The target is a bacterial DNA alkylation repair protein, possibly a single domain of it.

Target sequence: MARHPQPRRARASVVPFVYLLPDHINPAAIEASCLALIRRPERFAKTAVGWILREMSRHNELLVKQFLDRNIQYFSAESLNNAAKYFDKDTRSHYRALRRS

Starting nanobody, numbered sequentially along the chain: QVQLQESGGGLVQAGGSLRLSCAKSGRPGLIIYMGWFRQAPGKEREFVAAILWILGYTNYADSVKGRFTILRDKGMNTAYLQMNSLEPEDTAVYYCAALILFEDATEPDVFWGQGTQVTVSS

Here is the predicted structure of the unmutated complex.
């Protein structure tokens, strides 16, 4: 049972909320918001980006890869692992190596 | 503990306006976005509007585009839904919702307000 991380009673209503990102919000708006967040030093700002990109990667993997290519220096190990969760093993290894370089 | 306090509902004649507000309080967290859903009697809850918190980008259901405007005040952790040109079909309970990430969490959670009744008479 993947990805129903929601409070009780609110689970059915979380599904529409989760799908707002790919279906209703302009990809450029998501990218701009992620850029603003990832540049902040706070852990939870980076964690939010990781989650947003993870959910977006189910619908637009290329957009997420492009964001990582351009912004890898701002990612923590945690936020990268979140963002790359649904990528294949080789892609995840590539970005982990790129982050360290 | 997060609370979403909604206000601004009520009875209005067709063609009129109302402004809903939703103020987040309680446990500190990063708001990812806030929005409204609505539920009319006998119908499923449907999306109305949302605002992506950091930069203020908005999104609307087709049925309300051009009539409703969502706004935010970041300093007050409050979203507003300005509803103009109201129609009887807009009658519903309106629920504020927020997607919030707490400092020590790895995934955000969704929180809901108690709902506020909007009734549009012909």
């Amino acid at each position: 049972m993947a990805r129903h991380p929601q409070p009780r009673r609110a689970r059915a209503s979380v599904v529409p909320f989760v799908y707002l990102l790919p279906d209703h919000i302009n990809p450029a708006a998501i990218e701009a918001s992620c850029l603003a967040l990832i540049r902040r030093p706070e852990r939870f700002a980076k964690t939010a980006v990781g989650w947003i990109l993870r959910e977006m990667s189910r619908h637009n993997e290329l957009l997420v890869k492009q964001f990582l290519d351009r912004n890898i220096q701002y990612f923590s190990a945690e936020s990268l692992n979140n963002a790359a969760k649904y990528f294949d093993k080789d892609t995840r290894s590539h970005y982990r190596a790129l982050r360290r370089s | 503990q997060v609370q979403l306090q909604e206000s601004g509902g009520g009875l209005v004649q067709a063609g009129g306006s109302l402004r809903l507000s939703c103020a987040k309080s309680g446990r500190p967290g990063l708001i990812i976005y806030m929005g409204w859903f609505r539920q009319a009697p006998g119908k499923e809850r449907e999306f109305v509007a949302a605002i992506l918190w950091i930069l203020g980008y908005t999104n609307y259901a087709d049925s309300v585009k051009g009539r409703f405007t969502i706004l935010r005040d970041k300093g007050m952790n409050t979203a507003y839904l300005q509803m103009n040109s109201l129609e009887p079909e807009d009658t519903a309970v309106y629920y504020c919702a927020a997607l919030i990430l707490f400092e020590d969490a790895t995934e955000p959670d969704v929180f809901w307000g108690q709902g506020t009744q909007v009734t549009v008479s012909s």

All structures and effects on binding described here come from evaluating computer-modelled interfaces, and none was measured.

## Round 1: L101I

L101I, in the binder's CDR3, scores above the starting design. Leucine lies against F44, T47 and A48 on a target helix, while isoleucine keeps T47 and A48 and lets go of F44. Elsewhere, binder L30 reaches target A45, and the backbone of binder T106 forms a hydrogen bond to target N82. Both side chains are hydrophobic and equal in size, so the earlier branching of isoleucine may help the surrounding loops settle. This design becomes the parent.

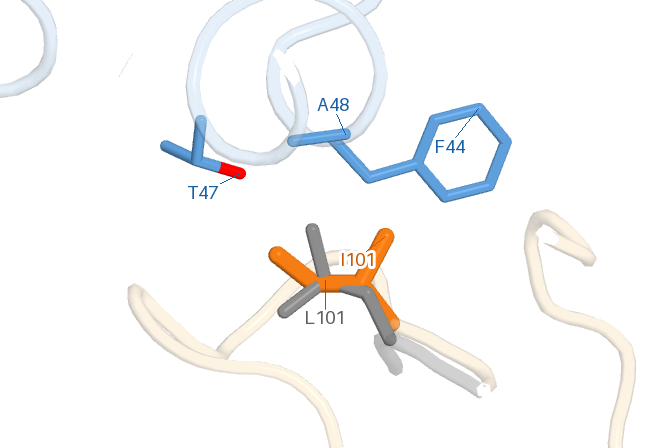
L101I beside target F44, T47 and A48, with the old side chain in gray, the new one in orange and target residues in blue. These views use one predicted model apiece and draw its polar contacts as dashes; the text counts only contacts that most of the models share.

## Round 2: E107S

E107S, also in CDR3, is expected to reduce affinity. The glutamate rests on target W51 and forms a salt bridge with target R54. Serine, short and neutral, only grazes the target's T47 and W51, and the hydrogen bond from binder T106 to target N82 also disappears. Losing both the charge pair and the surface against the tryptophan probably explains the drop, and E107 stays.

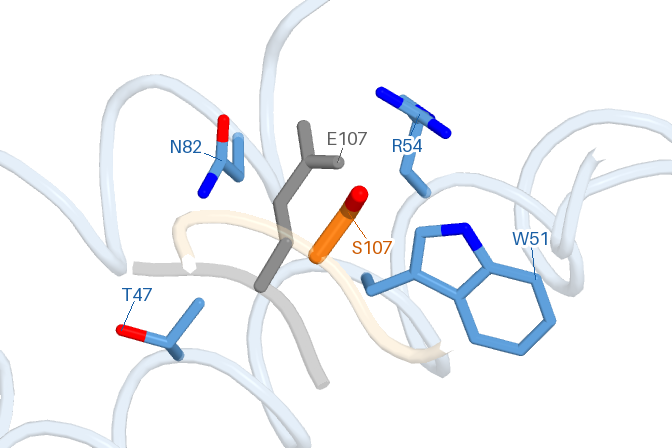
E107S with target T47, W51, R54 and N82.

## Round 3: Y33H

The CDR1 replacement Y33H comes out about level with the parent in the prediction. Tyrosine touches target F17, L20, L21 and I25, whereas histidine meets target Y19 as the binder changes position. Binder L52 picks up the target's Y19 and A29, and binder V110 leaves target F17. One arrangement seems about as good as the other, and the replacement is not kept.

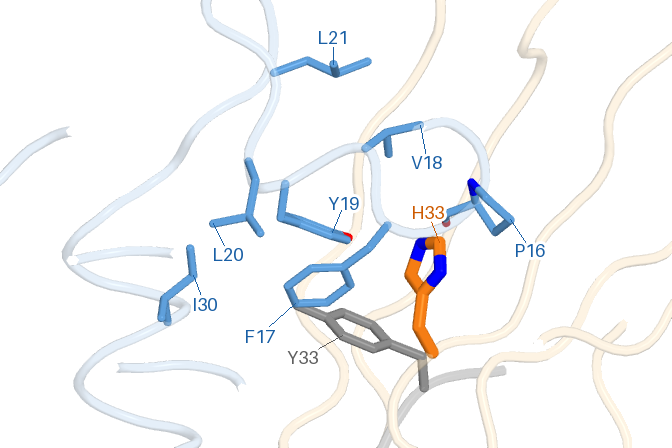
Y33H with target residues including F17, Y19, L20 and L21.

## Round 4: N59K

With N59K in CDR2, the design is less likely to bind, by the model. Asparagine hydrogen-bonds to the backbone of target H24 and sits against H24 and I25. Lysine retains only a contact with H24. A short amide can meet a nearby backbone at a distance that a long, flexible amine may not suit, so the lost bond is a plausible cause. The parent keeps N59.

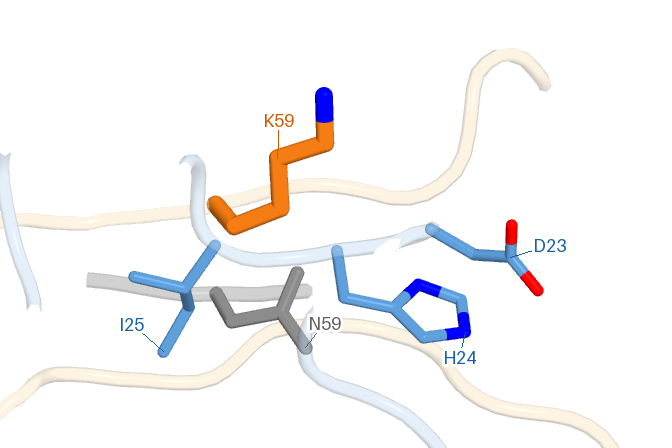
N59K with target D23, H24 and I25.

## Round 5: E107M

The calculation disfavors E107M. Methionine preserves the contact with target W51 but cannot form the salt bridge with target R54. The binder also moves, and its L52 and L55 lose touch with target S33. Taken with the serine result, this suggests that covering the tryptophan is not enough and that the negative charge matters. E107 is retained.

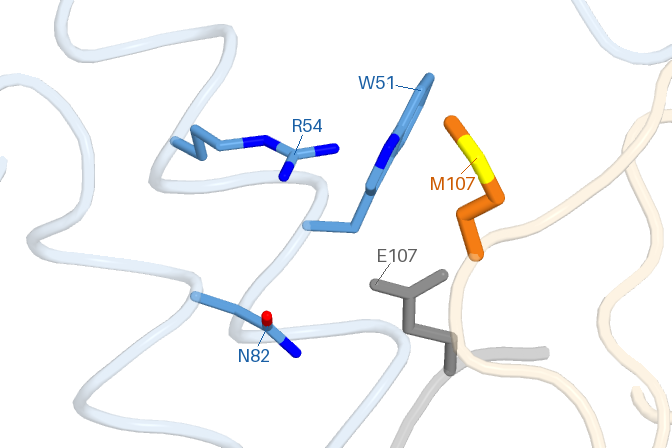
E107M with target W51, R54 and N82.

## Round 6: I54E

I54E, in CDR2, is expected to enhance affinity. Isoleucine contacts S33 and L37 on a target helix. Glutamate stays against L37 and adds a salt bridge to R40, in the target loop just beyond. Its carbon stem can supply nonpolar contact while its tip pairs with the arginine, which apparently outweighs binder Y33 drawing away from target L21 and I25. The parent now carries L101I/I54E.

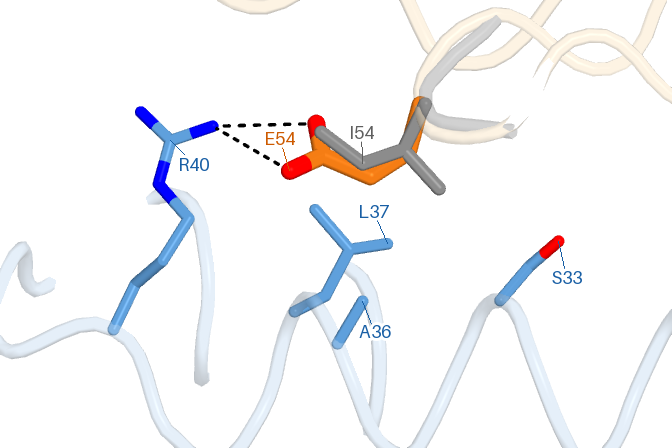
I54E with target S33, A36, L37 and R40.

## Round 7: D109E

D109E, in CDR3, scores about the same as the parent. Aspartate merely brushes target A10 and V14, and glutamate finds no consistent partner. Lengthening an acid at the fringe of the interface seems to matter little, and D109 remains.

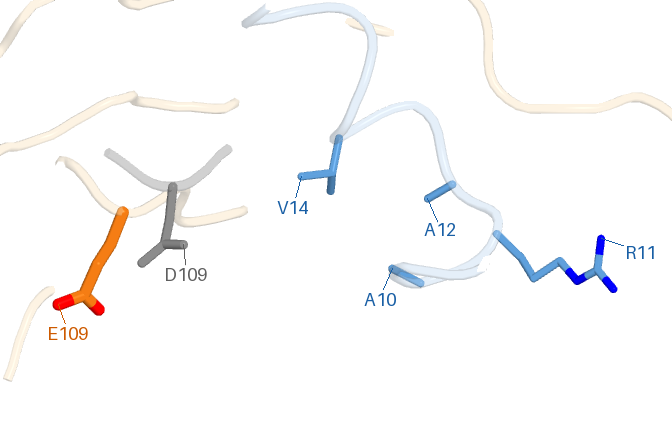
D109E with target A10, R11, A12 and V14.

## Round 8: E54L

E54L comes out far behind in the prediction. Leucine touches target A36 and L37, but the salt bridge to target R40 is gone. The binder also sits differently, with its L55 no longer reaching A36. Extra hydrophobic contact appears to be a poor substitute for the charge pair, so E54 stays.

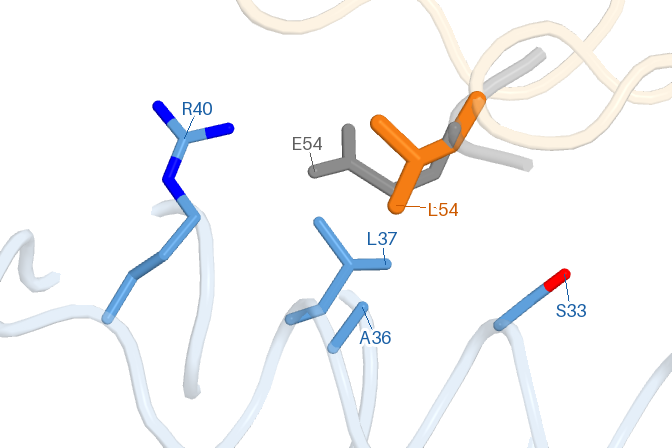
E54L with target S33, A36, L37 and R40.

## Round 9: L52Y

The CDR2 replacement L52Y scores below the parent. In the parent, leucine contacts target F17, whereas tyrosine contacts target I25. The larger ring with its polar hydroxyl may fit this nonpolar area less well, though the exchange of partners does not settle the cause. L52 is kept.

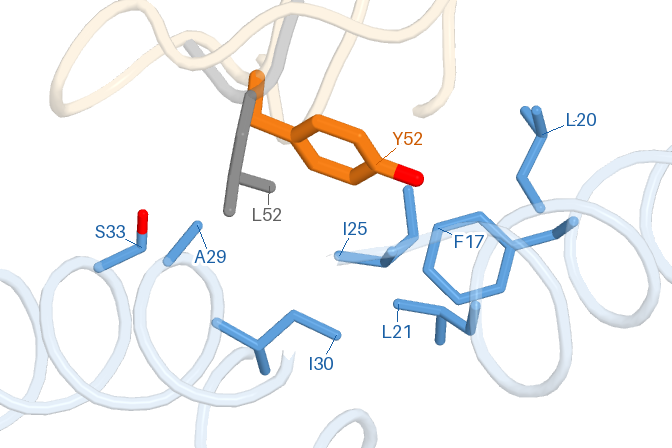
L52Y with target residues including F17, I25, A29 and I30.

## Round 10: Y57F

Y57F, in CDR2, leaves predicted affinity essentially unchanged. Either ring lies over A29 and A32 on a target helix, and some added contacts, such as binder Y33 with target L21 and I25, bring no clear benefit. The ring seems to do the work here, with little help from the hydroxyl. The parent retains Y57.

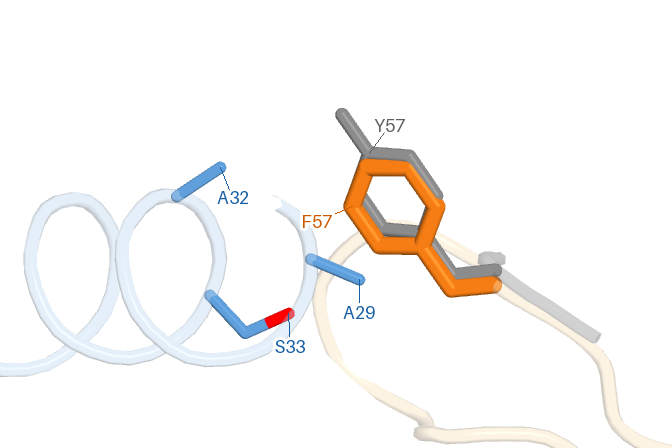
Y57F with target A29, A32 and S33.

## Round 11: L55S

L55S, in the same loop, is disfavored by the calculation. Leucine spans target A32, S33 and A36. Serine engages only S33, hydrogen-bonding to it through both side chain and backbone, while binder Y57 loses target A32 and binder T106 loses its bond to target N82. Hydrogen bonds must compete with water, and these probably fail to repay the loss of hydrophobic cover on the helix. L55 stays.

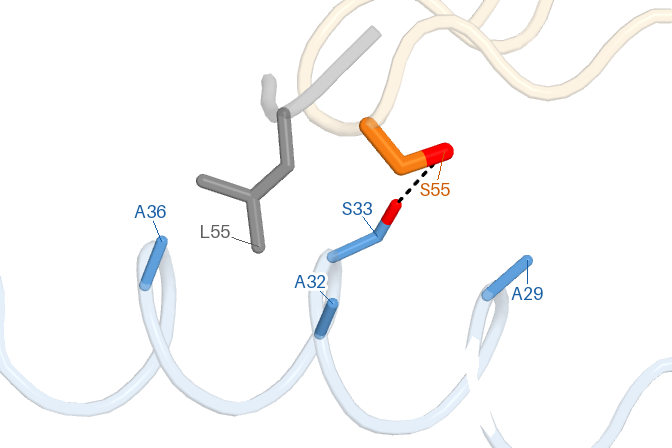
L55S with target A29, A32, S33 and A36.

## Round 12: E54W

E54W makes the design far less likely to bind, by the model. Tryptophan lies against target L37 and R40, the residues that glutamate engages, but offers no salt bridge. Binder L30 also loses target A45. Isoleucine, leucine and tryptophan all trail glutamate here, which points to charge as the useful property. The parent is unchanged.

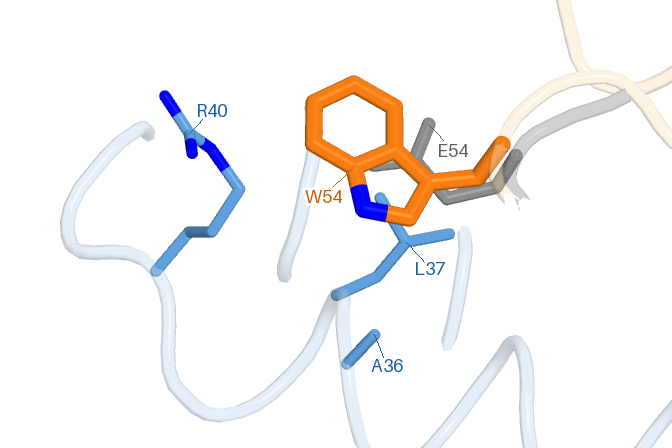
E54W with target A36, L37 and R40.

## Round 13: Y33E

Y33E comes out ahead in the prediction. In the current parent, tyrosine touches only target F17. Glutamate keeps that contact, adds target V18, and hydrogen-bonds to the backbone of both, where a loop enters a helix. Backbone NH groups at the start of a helix often lack partners, and a carboxylate suits them well. This may explain a gain that histidine, tried on an earlier parent, did not give. The parent becomes L101I/I54E/Y33E.

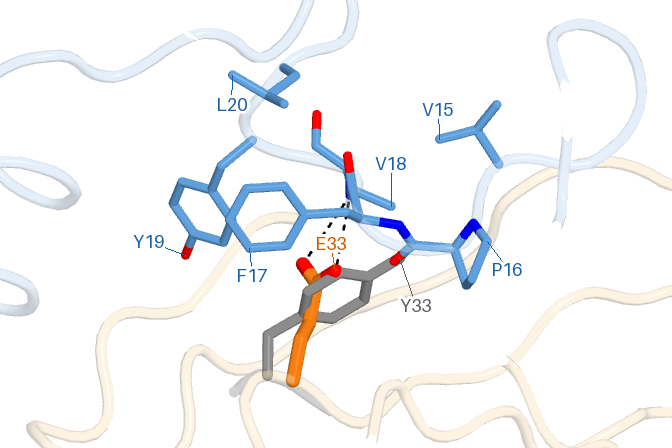
Y33E with target residues including P16, F17, V18 and Y19.

## Round 14: I101D

I101D scores far below the parent. Isoleucine here nestles against target F44, T47 and A48. Aspartate still touches F44 and forms hydrogen bonds to T47 and the backbone of A48, while the bond from binder T106 to target N82 is lost. Stripping water from a charge on this largely nonpolar patch probably costs more than the new bonds return. I101 is retained.

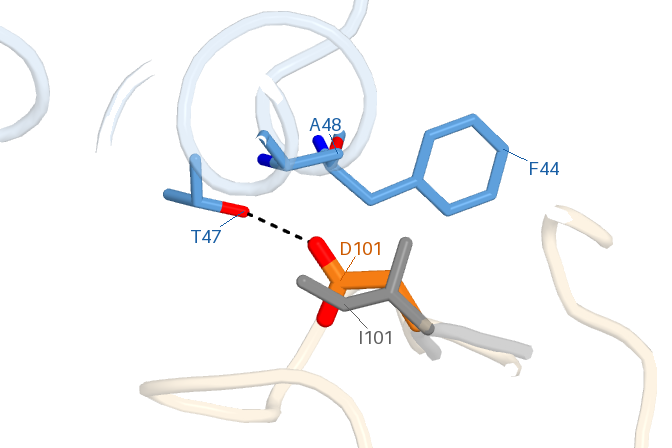
I101D with target F44, T47 and A48.

## Round 15: L30D

The CDR1 replacement L30D is expected to reduce affinity. Leucine bridges target L37, F44 and A45, but aspartate reaches only F44. The binder is displaced, and its I101 loses target A48. Target R40 is nearby, yet no salt bridge forms, so the acid seems to give up hydrophobic contact without gaining a charged partner. L30 stays.

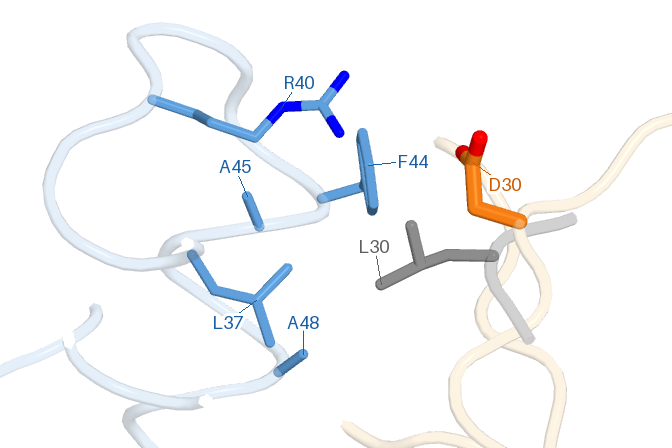
L30D with target L37, R40, F44, A45 and A48.

## Round 16: E54L

E54L, now made in the parent carrying E33, is strongly disfavored by the calculation. As before, leucine contacts target A36 and L37 and forfeits the salt bridge with target R40. Binder E33 also loses its close contact with target V18, and binder L55 with target S33. The same result in a different background strengthens the case for the charge pair, and E54 is kept.

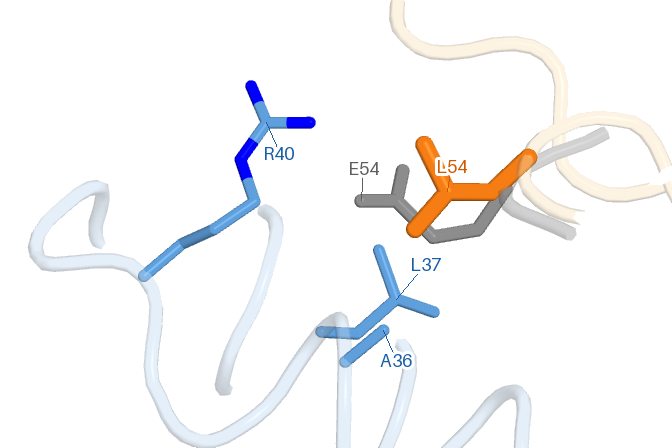
E54L with target A36, L37 and R40.

## Round 17: G29F

G29F, in CDR1, comes out behind in the prediction. The phenylalanine, like the glycine, only skims target F44. Other contacts rearrange: binder I32 gains target I52, but binder I101 loses target A48 and binder T106 its bond to target N82. Glycine permits backbone shapes that other residues resist, so replacing it may disturb the loop, although the contacts do not show this directly. G29 remains.

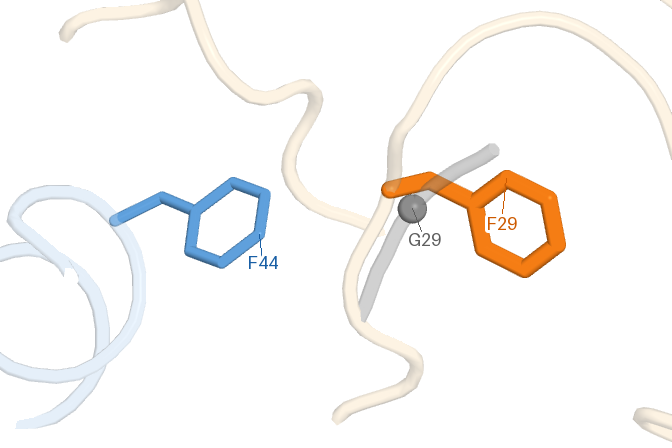
G29F with target F44.

## Round 18: A97K

A97K, at the base of CDR3, is about as likely to bind as the parent, by the model. Alanine has no lasting contact with the target in this parent. Lysine reaches target P16 and hydrogen-bonds to the backbone of target V15 and P16, but the backbone of binder A105 loses its bond to target R43. Gain and loss may cancel, and the replacement is not carried forward.

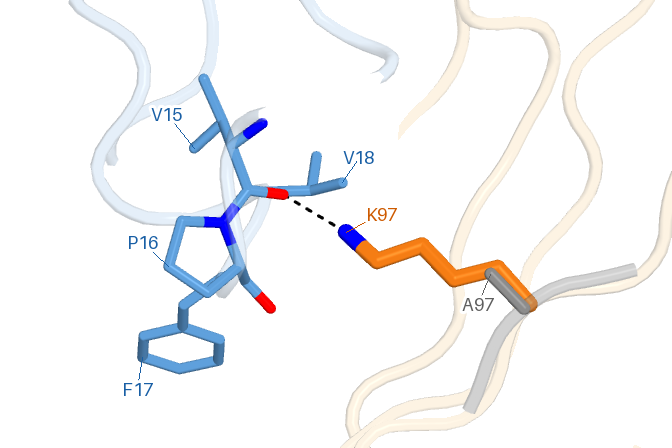
A97K with target V15, P16, F17 and V18.

## The resulting design

The best design overall is Y33E/I54E/L101I, which scores far above the start and has a confidently predicted interface.

Its sequence is: QVQLQESGGGLVQAGGSLRLSCAKSGRPGLIIEMGWFRQAPGKEREFVAAILWELGYTNYADSVKGRFTILRDKGMNTAYLQMNSLEPEDTAVYYCAALIIFEDATEPDVFWGQGTQVTVSS

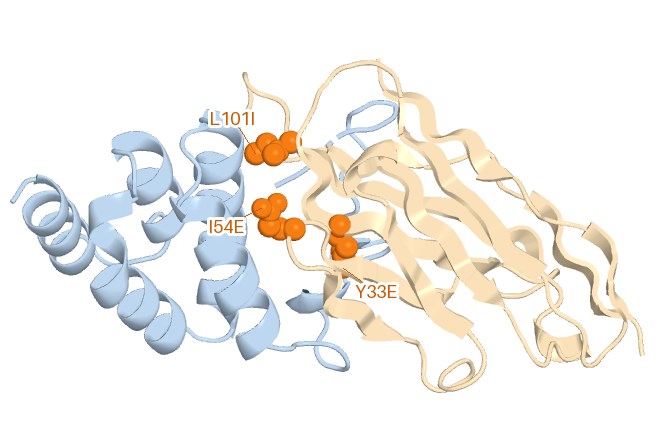
The whole final complex, with the target in pale blue, the binder in pale orange and the side chains that differ from the start as orange spheres.

## What this target wants from a binder

The predictions favor acids where the target offers a specific partner. Binder E54 pairs with target R40, binder E107 pairs with target R54 while resting on W51, and binder E33 meets the backbone of target F17 and V18. The small amide of binder N59, which bonds to target H24 and Y19 in the final model, is preferred to lysine.

Around these polar anchors, the calculation favors hydrophobic side chains: binder I101 against target F44, T47 and A48, binder L30 against target L37, F44 and A45, and binder L55 over target A32, S33 and A36. Leucine is preferred to tyrosine at binder position 52, while either tyrosine or phenylalanine serves at 57. Binder L99 and P108 also cover target W51, though neither was varied.

The changes to avoid, according to the model, are removing the charge at binder position 54 or 107, putting aspartate at 30 or 101, shrinking 55 to serine, and exchanging glycine 29 for a bulky ring. New hydrogen bonds alone do not ensure a predicted gain, especially when they come at the expense of well-placed hydrophobic contact.